Shaping a Minibinder to the Surface of ThiS

The binder covers a patch of strands and loops on thiamine biosynthesis protein ThiS from Burkholderiales. This surface mixes exposed hydrophobic side chains with charged ones and extends onto the protein's C-terminal tail.

Target sequence: MSGPPSHEDAMVTVHLEGRGCRLARGSTLADLLRLLGHAPEAITTAVNGEFVARALRAGHVLQDGDEILLFQPIVGG

Starting binder, a helical design of 80 residues: SDKEEIRRLYREYYLKNFKIEETETEEEIEKKIEELSRKIIKEIAKKFKNNPKVRRALGEYKKYGSSSVFFKIITEYLLQ

Co-folded model of the target and the binder:
């Protein structure tokens, strides 16, 4: 029988604005934003310096070592 | 340390000063992010040219033309 349910092979580490963040393998950019509590329409995202459109986030599976960038648009400006 | 300075440069000087307007299209935003990424790479490579990991990341960037290759190498370095 396998050991405890938290197995390191089941996790990836991504970098979020200079911090390490552990996620289940297979987690998407949309999943990450949901965990962080960000409203999807209020934020722009890039992975490894490349823009990821809002509609594509649910299909963007995060990989070990990915760098996630979050940008908030200027409101009323 | 170089790690701390790289983190600060990345966050404070380039990303915090980068602004996106609500009226901009996704195509316009994508191009602005690509331009920002190139500027950040240039500044990191310039300021930390003697750092072996930065030199390697710059070499891979030049070889493949990919900002994501650069940032993945830098991110791995920062995690160590």
């Amino acid at each position: 029988m396998s050991g405890p349910p938290s197995h390191e092979d089941a996790m990836v580490t991504v970098h979020l604005e200079g911090r390490g963040c552990r996620l289940a393998r297979g987690s998407t950019l949309a999943d990450l934003l949901r965990l962080l509590g960000h409203a999807p329409e209020a934020i722009t995202t890039a992975v490894n310096g490349e823009f990821v459109a809002r509609a594509l986030r649910a299909g963007h599976v995060l990989q070990d070592g990915d760098e996630i960038l979050l940008f908030q648009p200027i409101v009323g400006g | 340390s170089d790690k701390e300075e790289i983190r600060r440069l990345y966050r404070e000087y380039y990303l915090k000063n980068f602004k996106i307007e609500e009226t901009e299209t996704e195509e316009e935003i994508e191009k602005k992010i690509e331009e920002l990424s190139r500027k950040i790479i240039k500044e990191i490579a310039k300021k930390f040219k003697n750092n072996p990991k930065v030199r390697r990341a710059l070499g891979e960037y030049k070889k493949y033309g990919s900002s994501s290759v650069f940032f993945k190498i830098i991110t791995e370095y920062l995690l160590q």

Every structure here is predicted, and every judgment of binding is computed from those structures rather than measured. Each step alters the baseline, the best design so far, and its substitutions are carried forward only if they improve on it. Residues belong to the binder unless marked as the target's.

Step 1 makes E22L in a loop and L79Q in helix 4, where the original residues touch target V75 and H15, respectively. The pair is expected to hurt binding. The variant has no reliable modelled placement, so contacts cannot explain why.

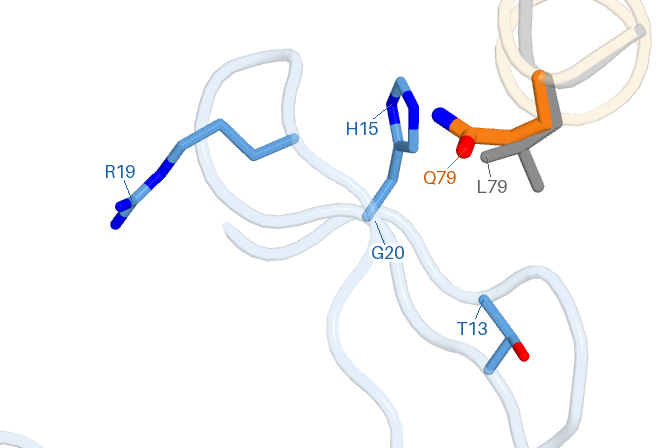
L79Q overlaid on the baseline pose, with the old side chain gray, the new one orange, and target T13, H15, R19 and G20 blue. The close-ups each come from a single predicted structure, whose polar contacts are dashed; the description keeps to bonds found in a majority of the models.

Step 2 combines E22W, beside target V75, with T75Q, replacing a helix 4 threonine that touches target H15 and hydrogen-bonds to target E67. These substitutions are expected to hurt. The pose is uncertain, though both larger side chains may be hard to accommodate.

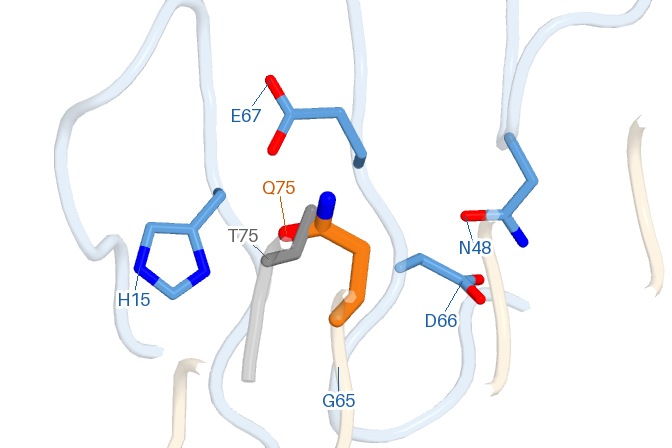
T75Q near target H15, N48 and E67.

In step 3, E21A removes a loop side chain that grazes target I74, while K72I replaces a lysine bonded to the target's D64 backbone and D66 carboxylate. The expected effect is to hurt binding. No dependable pose emerges, but isoleucine's inability to make either polar contact may contribute.

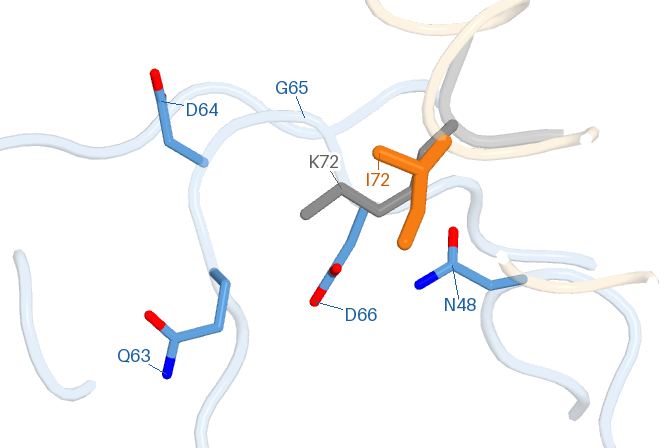
K72I near target D64 and D66.

Step 4 changes the same positions with E21Y and K72E and adds S67E, where serine brushes target N48, G49 and E50. This set is expected to hurt badly. The binder's placement is unclear; plausibly, the target's acidic loops repel the new carboxylates on helix 4.

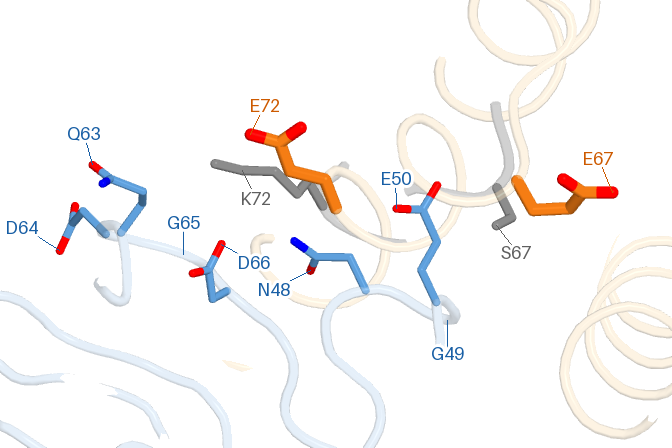
K72E and S67E overlaid on the baseline pose near target E50, D64 and D66.

Step 5 makes I20P in the loop and I33F in helix 2. I20 lies against target T44, F71 and P73, and I33 against target F51 and F71. Together the substitutions are expected to help greatly, and both enter the baseline. P20 keeps contact with target F71 and a backbone hydrogen bond to target I74, while F33 spreads across target A46, G49, E50 and F51. Elsewhere, R7 gains a salt bridge to target E67, and Y10 bonds to the target's G49 backbone in place of S37. Proline may stiffen the loop while the aromatic ring covers more surface, but their contributions cannot be separated.

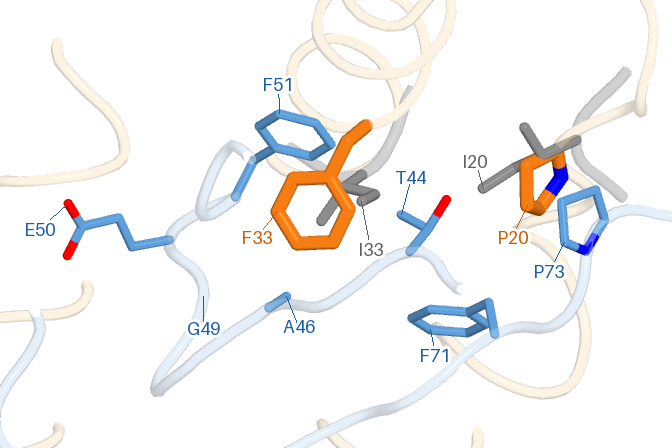
I33F and I20P with target A46, F51, F71 and P73.

Step 6 tries E22K, E26D and E30A. E22 now touches target P73 and V75 and shares a backbone bond with target I74. In helix 2, E26 and E30 touch target F51, and E26 also meets target A53 and bonds to the backbone and side chain of target R54. Binding is expected to stay about the same. K22 and A30 preserve their positions' contacts, while the shorter D26 lets go of target R54, suggesting that this link is dispensable.

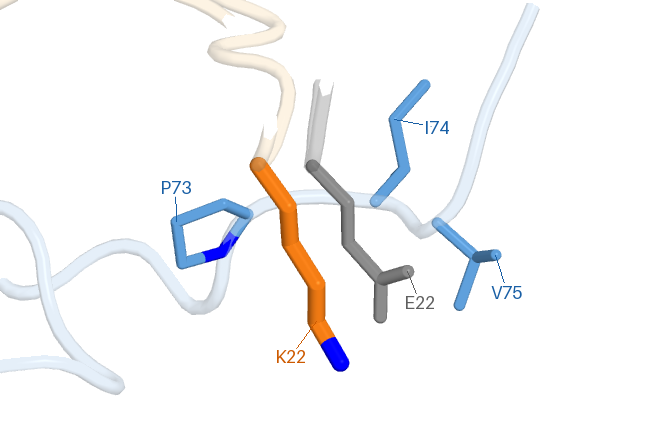
E22K beside target P73, I74 and V75.

Step 7 repeats E22K and E26D but leaves E30 against target F51. Little change is expected, and the baseline stands. K22 holds the tail, and D26 touches only target F51. Comparison with step 6 suggests that glutamate and alanine serve similarly at position 30.

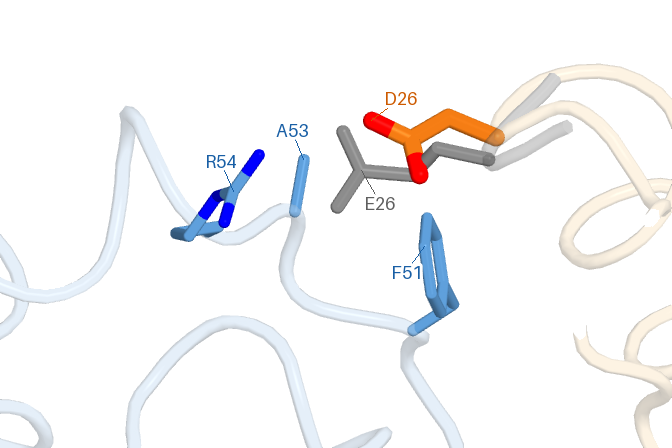
E26D beside target F51, A53 and R54.

Step 8 joins E22M, at the target's tail, to Y14D and L15N in helix 1. Both helix residues rest on target F71, and Y14 also on target L69. The combination is expected to hurt severely. No trustworthy pose results, but putting small polar groups against a hydrophobic patch is a likely cost.

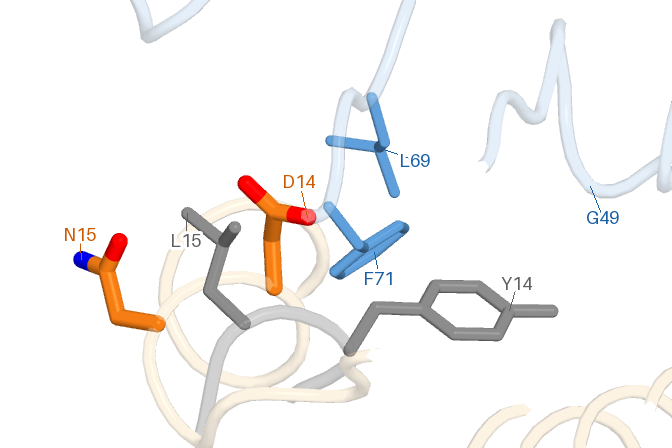
Y14D and L15N overlaid on the baseline pose near target L69 and F71.

Step 9 pairs Y14L, over target L69 and F71, with K72R, where lysine now lacks a steady partner. This is expected to help, and both substitutions are kept. L14 retains the hydrophobic contacts, R72 forms a salt bridge with target E50, and I29 reaches target T44. Leucine apparently suffices for packing, while arginine's reach may add a useful charge pair.

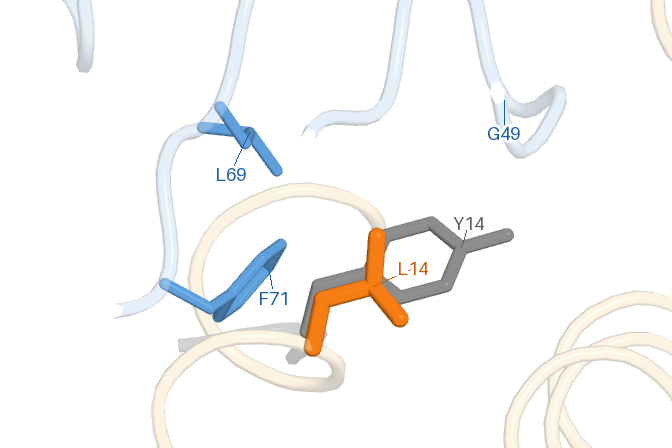
Y14L against target L69 and F71.

Step 10 makes E22K at the target's tail, plus T25S and N50G at loop positions without lasting target contacts. The three are expected to hurt. K22 still touches target P73 and V75 but loses the backbone bond to target I74, and Y10 leaves target E67. Since earlier variants tolerate E22K, altered loop flexibility from the other substitutions may be responsible.

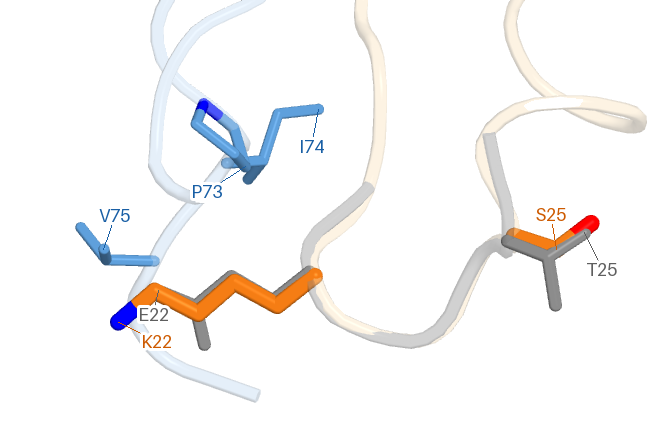
E22K and T25S shown with target P73, I74 and V75.

Step 11 places Y10F and R11P in helix 1. Y10 bonds to the target's G49 backbone and touches target E67 and L69; R11 meets target E17, G18 and L69 and pairs with target E67. The change is expected to hurt. F10 only skims target N48 and G49, P11 keeps only target L69, and the salt bridges from positions 7 and 11 disappear. The missing hydroxyl and proline's distortion of the helix could both matter.

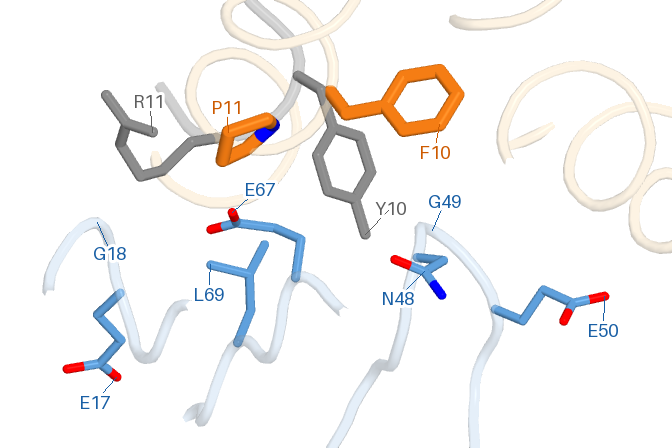
Y10F and R11P near target G49, E67 and L69.

Step 12 introduces F18I and F33Q, replacing a loop ring on target T44 and F71 and the ring spanning target A46, G49, E50 and F51. Losing both is expected to hurt greatly. The complex cannot be modelled with confidence, but reduced hydrophobic coverage is a reasonable explanation.

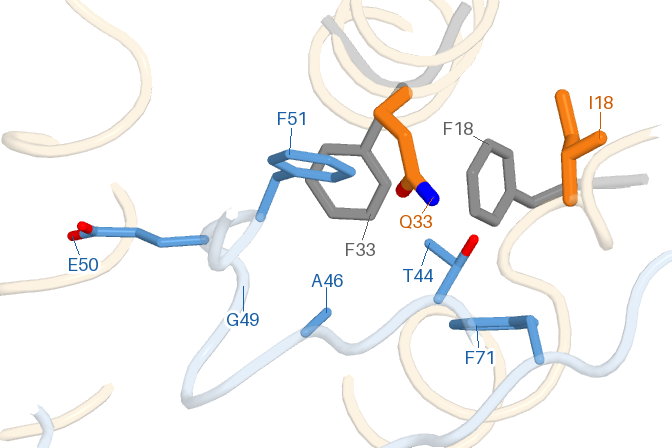
F33Q and F18I overlaid on the baseline pose near target T44, F51 and F71.

Step 13 combines R7Q, E26D and E30Y, whose original residues engage target E67, R54 and F51, respectively. This is expected to hurt substantially. D26 keeps its salt bridge and Y30 its packing, but Q7 scarcely reaches target E67, and Y10 loses target E67 and L69. With E26D tolerated earlier, the lost positive charge or the bulky tyrosine is the likelier cause.

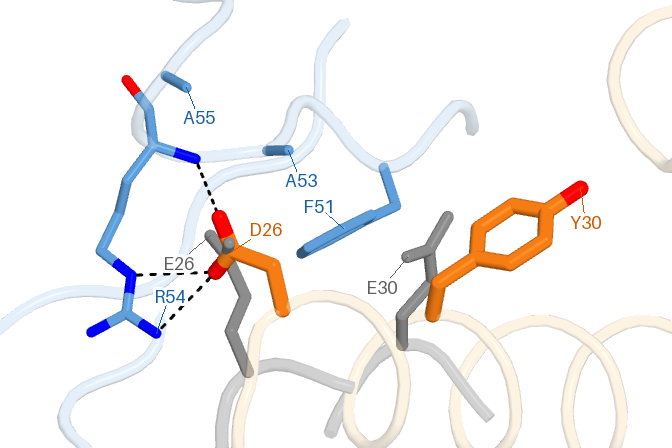
E26D and E30Y near target F51, A53 and R54.

Step 14 makes E22L along the target's tail and T75I, where threonine now touches target N48. These substitutions are expected to hurt. Both new residues keep the old contacts, and although Y10 slips from target E67, the contacts offer no clear explanation.

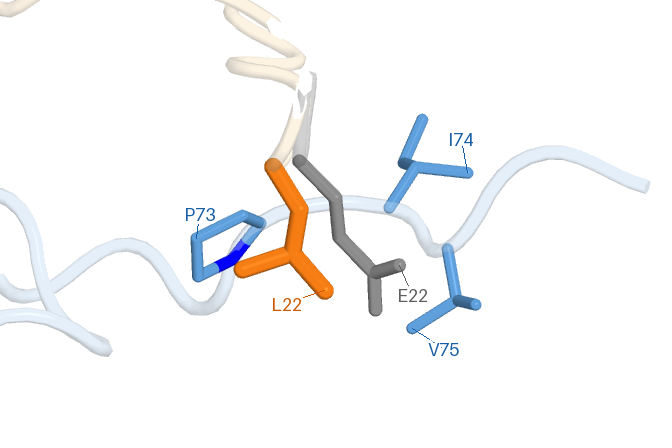
E22L beside target P73, I74 and V75.

In step 15, I29H replaces a helix 2 residue touching target T44, and L79K one now touching target G65. The pair is expected to help and joins the baseline. H29 hydrogen-bonds to target T44 and lies against target F51 and P73. K79 bonds to the target's D64 backbone and forms a salt bridge with target D66. Each seems to add polar complementarity without giving up packing.

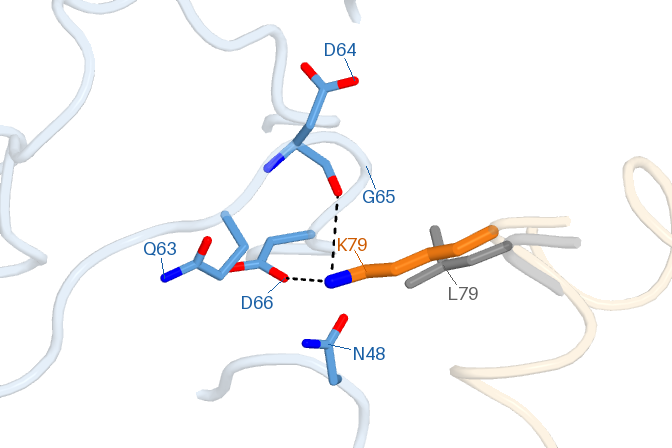
L79K near target D64, G65 and D66.

Step 16 brings together Y10R, E22K and F71M. Y10 contacts target G49, E67 and L69, E22 follows the tail, and the binder's own F71, in helix 4, rests on target G49. The set is expected to help, so all three carry forward. R10 bonds to the target's N48 backbone and pairs with target E67, K22 adds packing against target I74, and M71 reaches target G49 and E50. Added positive charge probably suits this acidic surface, though no single substitution can be credited.

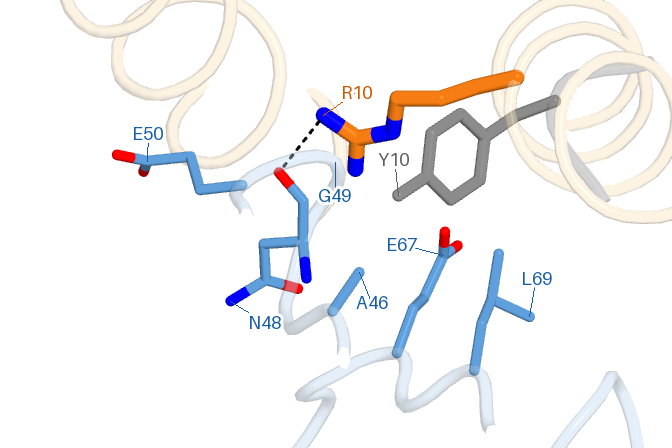
Y10R near target N48, G49 and E67.

Step 17 tries F18Y, over target T44 and F71, with K22H, along target P73, I74 and V75. It is expected neither to help nor to hurt appreciably, and is set aside. Y18 keeps target F71, while H22 bonds to the target's I74 backbone and touches target V75. R10 loses its salt bridge, but the retained ring and backbone pairing may be enough.

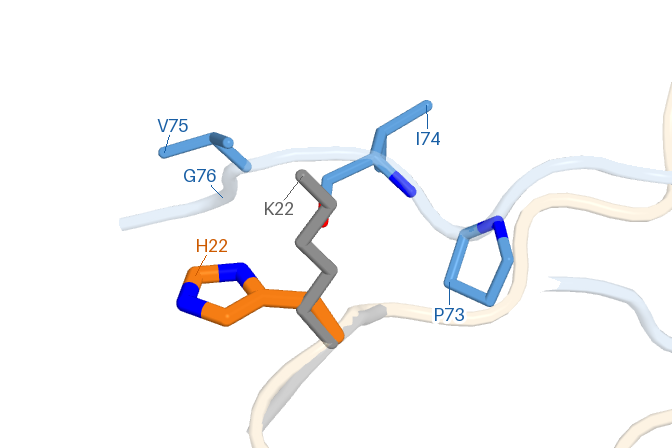
K22H beside target P73, I74 and V75.

Step 18 makes E26W and K79H. The glutamate engages target F51, A53 and R54, and the lysine target D64, G65 and D66. Replacing them is expected to hurt. W26 touches only target F51, and H79 bonds to the target's G65 backbone. Both positions lose their salt bridges, as does R10. Because earlier variants tolerate losing those of E26 and R10, tryptophan's bulk or the lost charge at 79 seems more important.

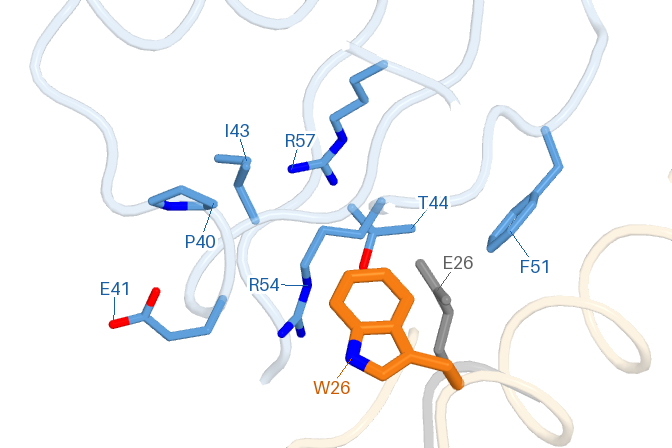
E26W near target T44, F51 and R54.

Step 19 shortens two side chains with L15V, over target L69 and F71, and E26D, beside target F51, A53 and R54. Expected binding is essentially unchanged, and the baseline stays. V15 retains target L69, and D26 keeps both bonds to target R54, so conserving the chemistry appears sufficient here.

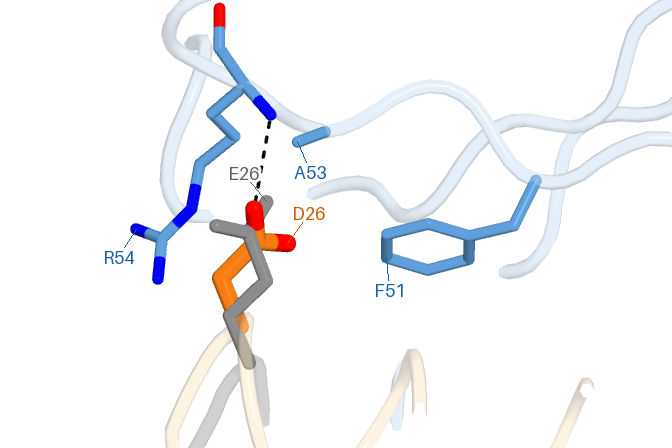
E26D with target F51, A53 and R54.

The best design is the baseline from step 16, carrying Y10R, Y14L, I20P, E22K, I29H, I33F, F71M, K72R and L79K. It is predicted to bind far better than the start, with a confidently modelled interface.

Final sequence: SDKEEIRRLRREYLLKNFKPEKTETEEEHEKKFEELSRKIIKEIAKKFKNNPKVRRALGEYKKYGSSSVFMRIITEYLKQ

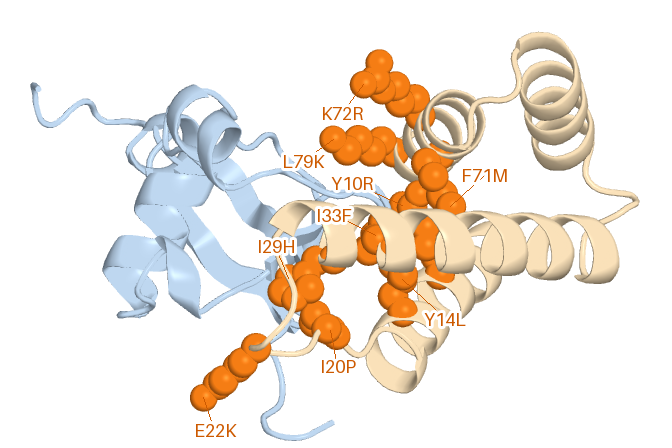
The final complex, with the target pale blue, the binder pale orange, and side chains that differ from the start as orange spheres.

The predictions favor a hydrophobic center: aliphatic residues at binder positions 14 and 15 and an aromatic ring at 18 to cover target L69 and F71, with phenylalanine at 33 over target A46, G49 and F51. Histidine at 29 combines packing with a hydrogen bond to target T44. Along the tail, P20 and residue 22 pair with the backbone of target I74, and several polar side chains fit at 22.

Around this center, they favor long, positive side chains: R7 and R10 for target E67, R72 for target E50, and K79 for target D66. Either acidic residue serves at 26, beside target R54. The changes to avoid, each inferred from combined substitutions, are polar replacements at 14, 15 and 33, acids at 67 and 72, proline within helix 1, loss of charge at 7 or 79, large hydrophobic residues at 22, and bulky rings at 26 or 30.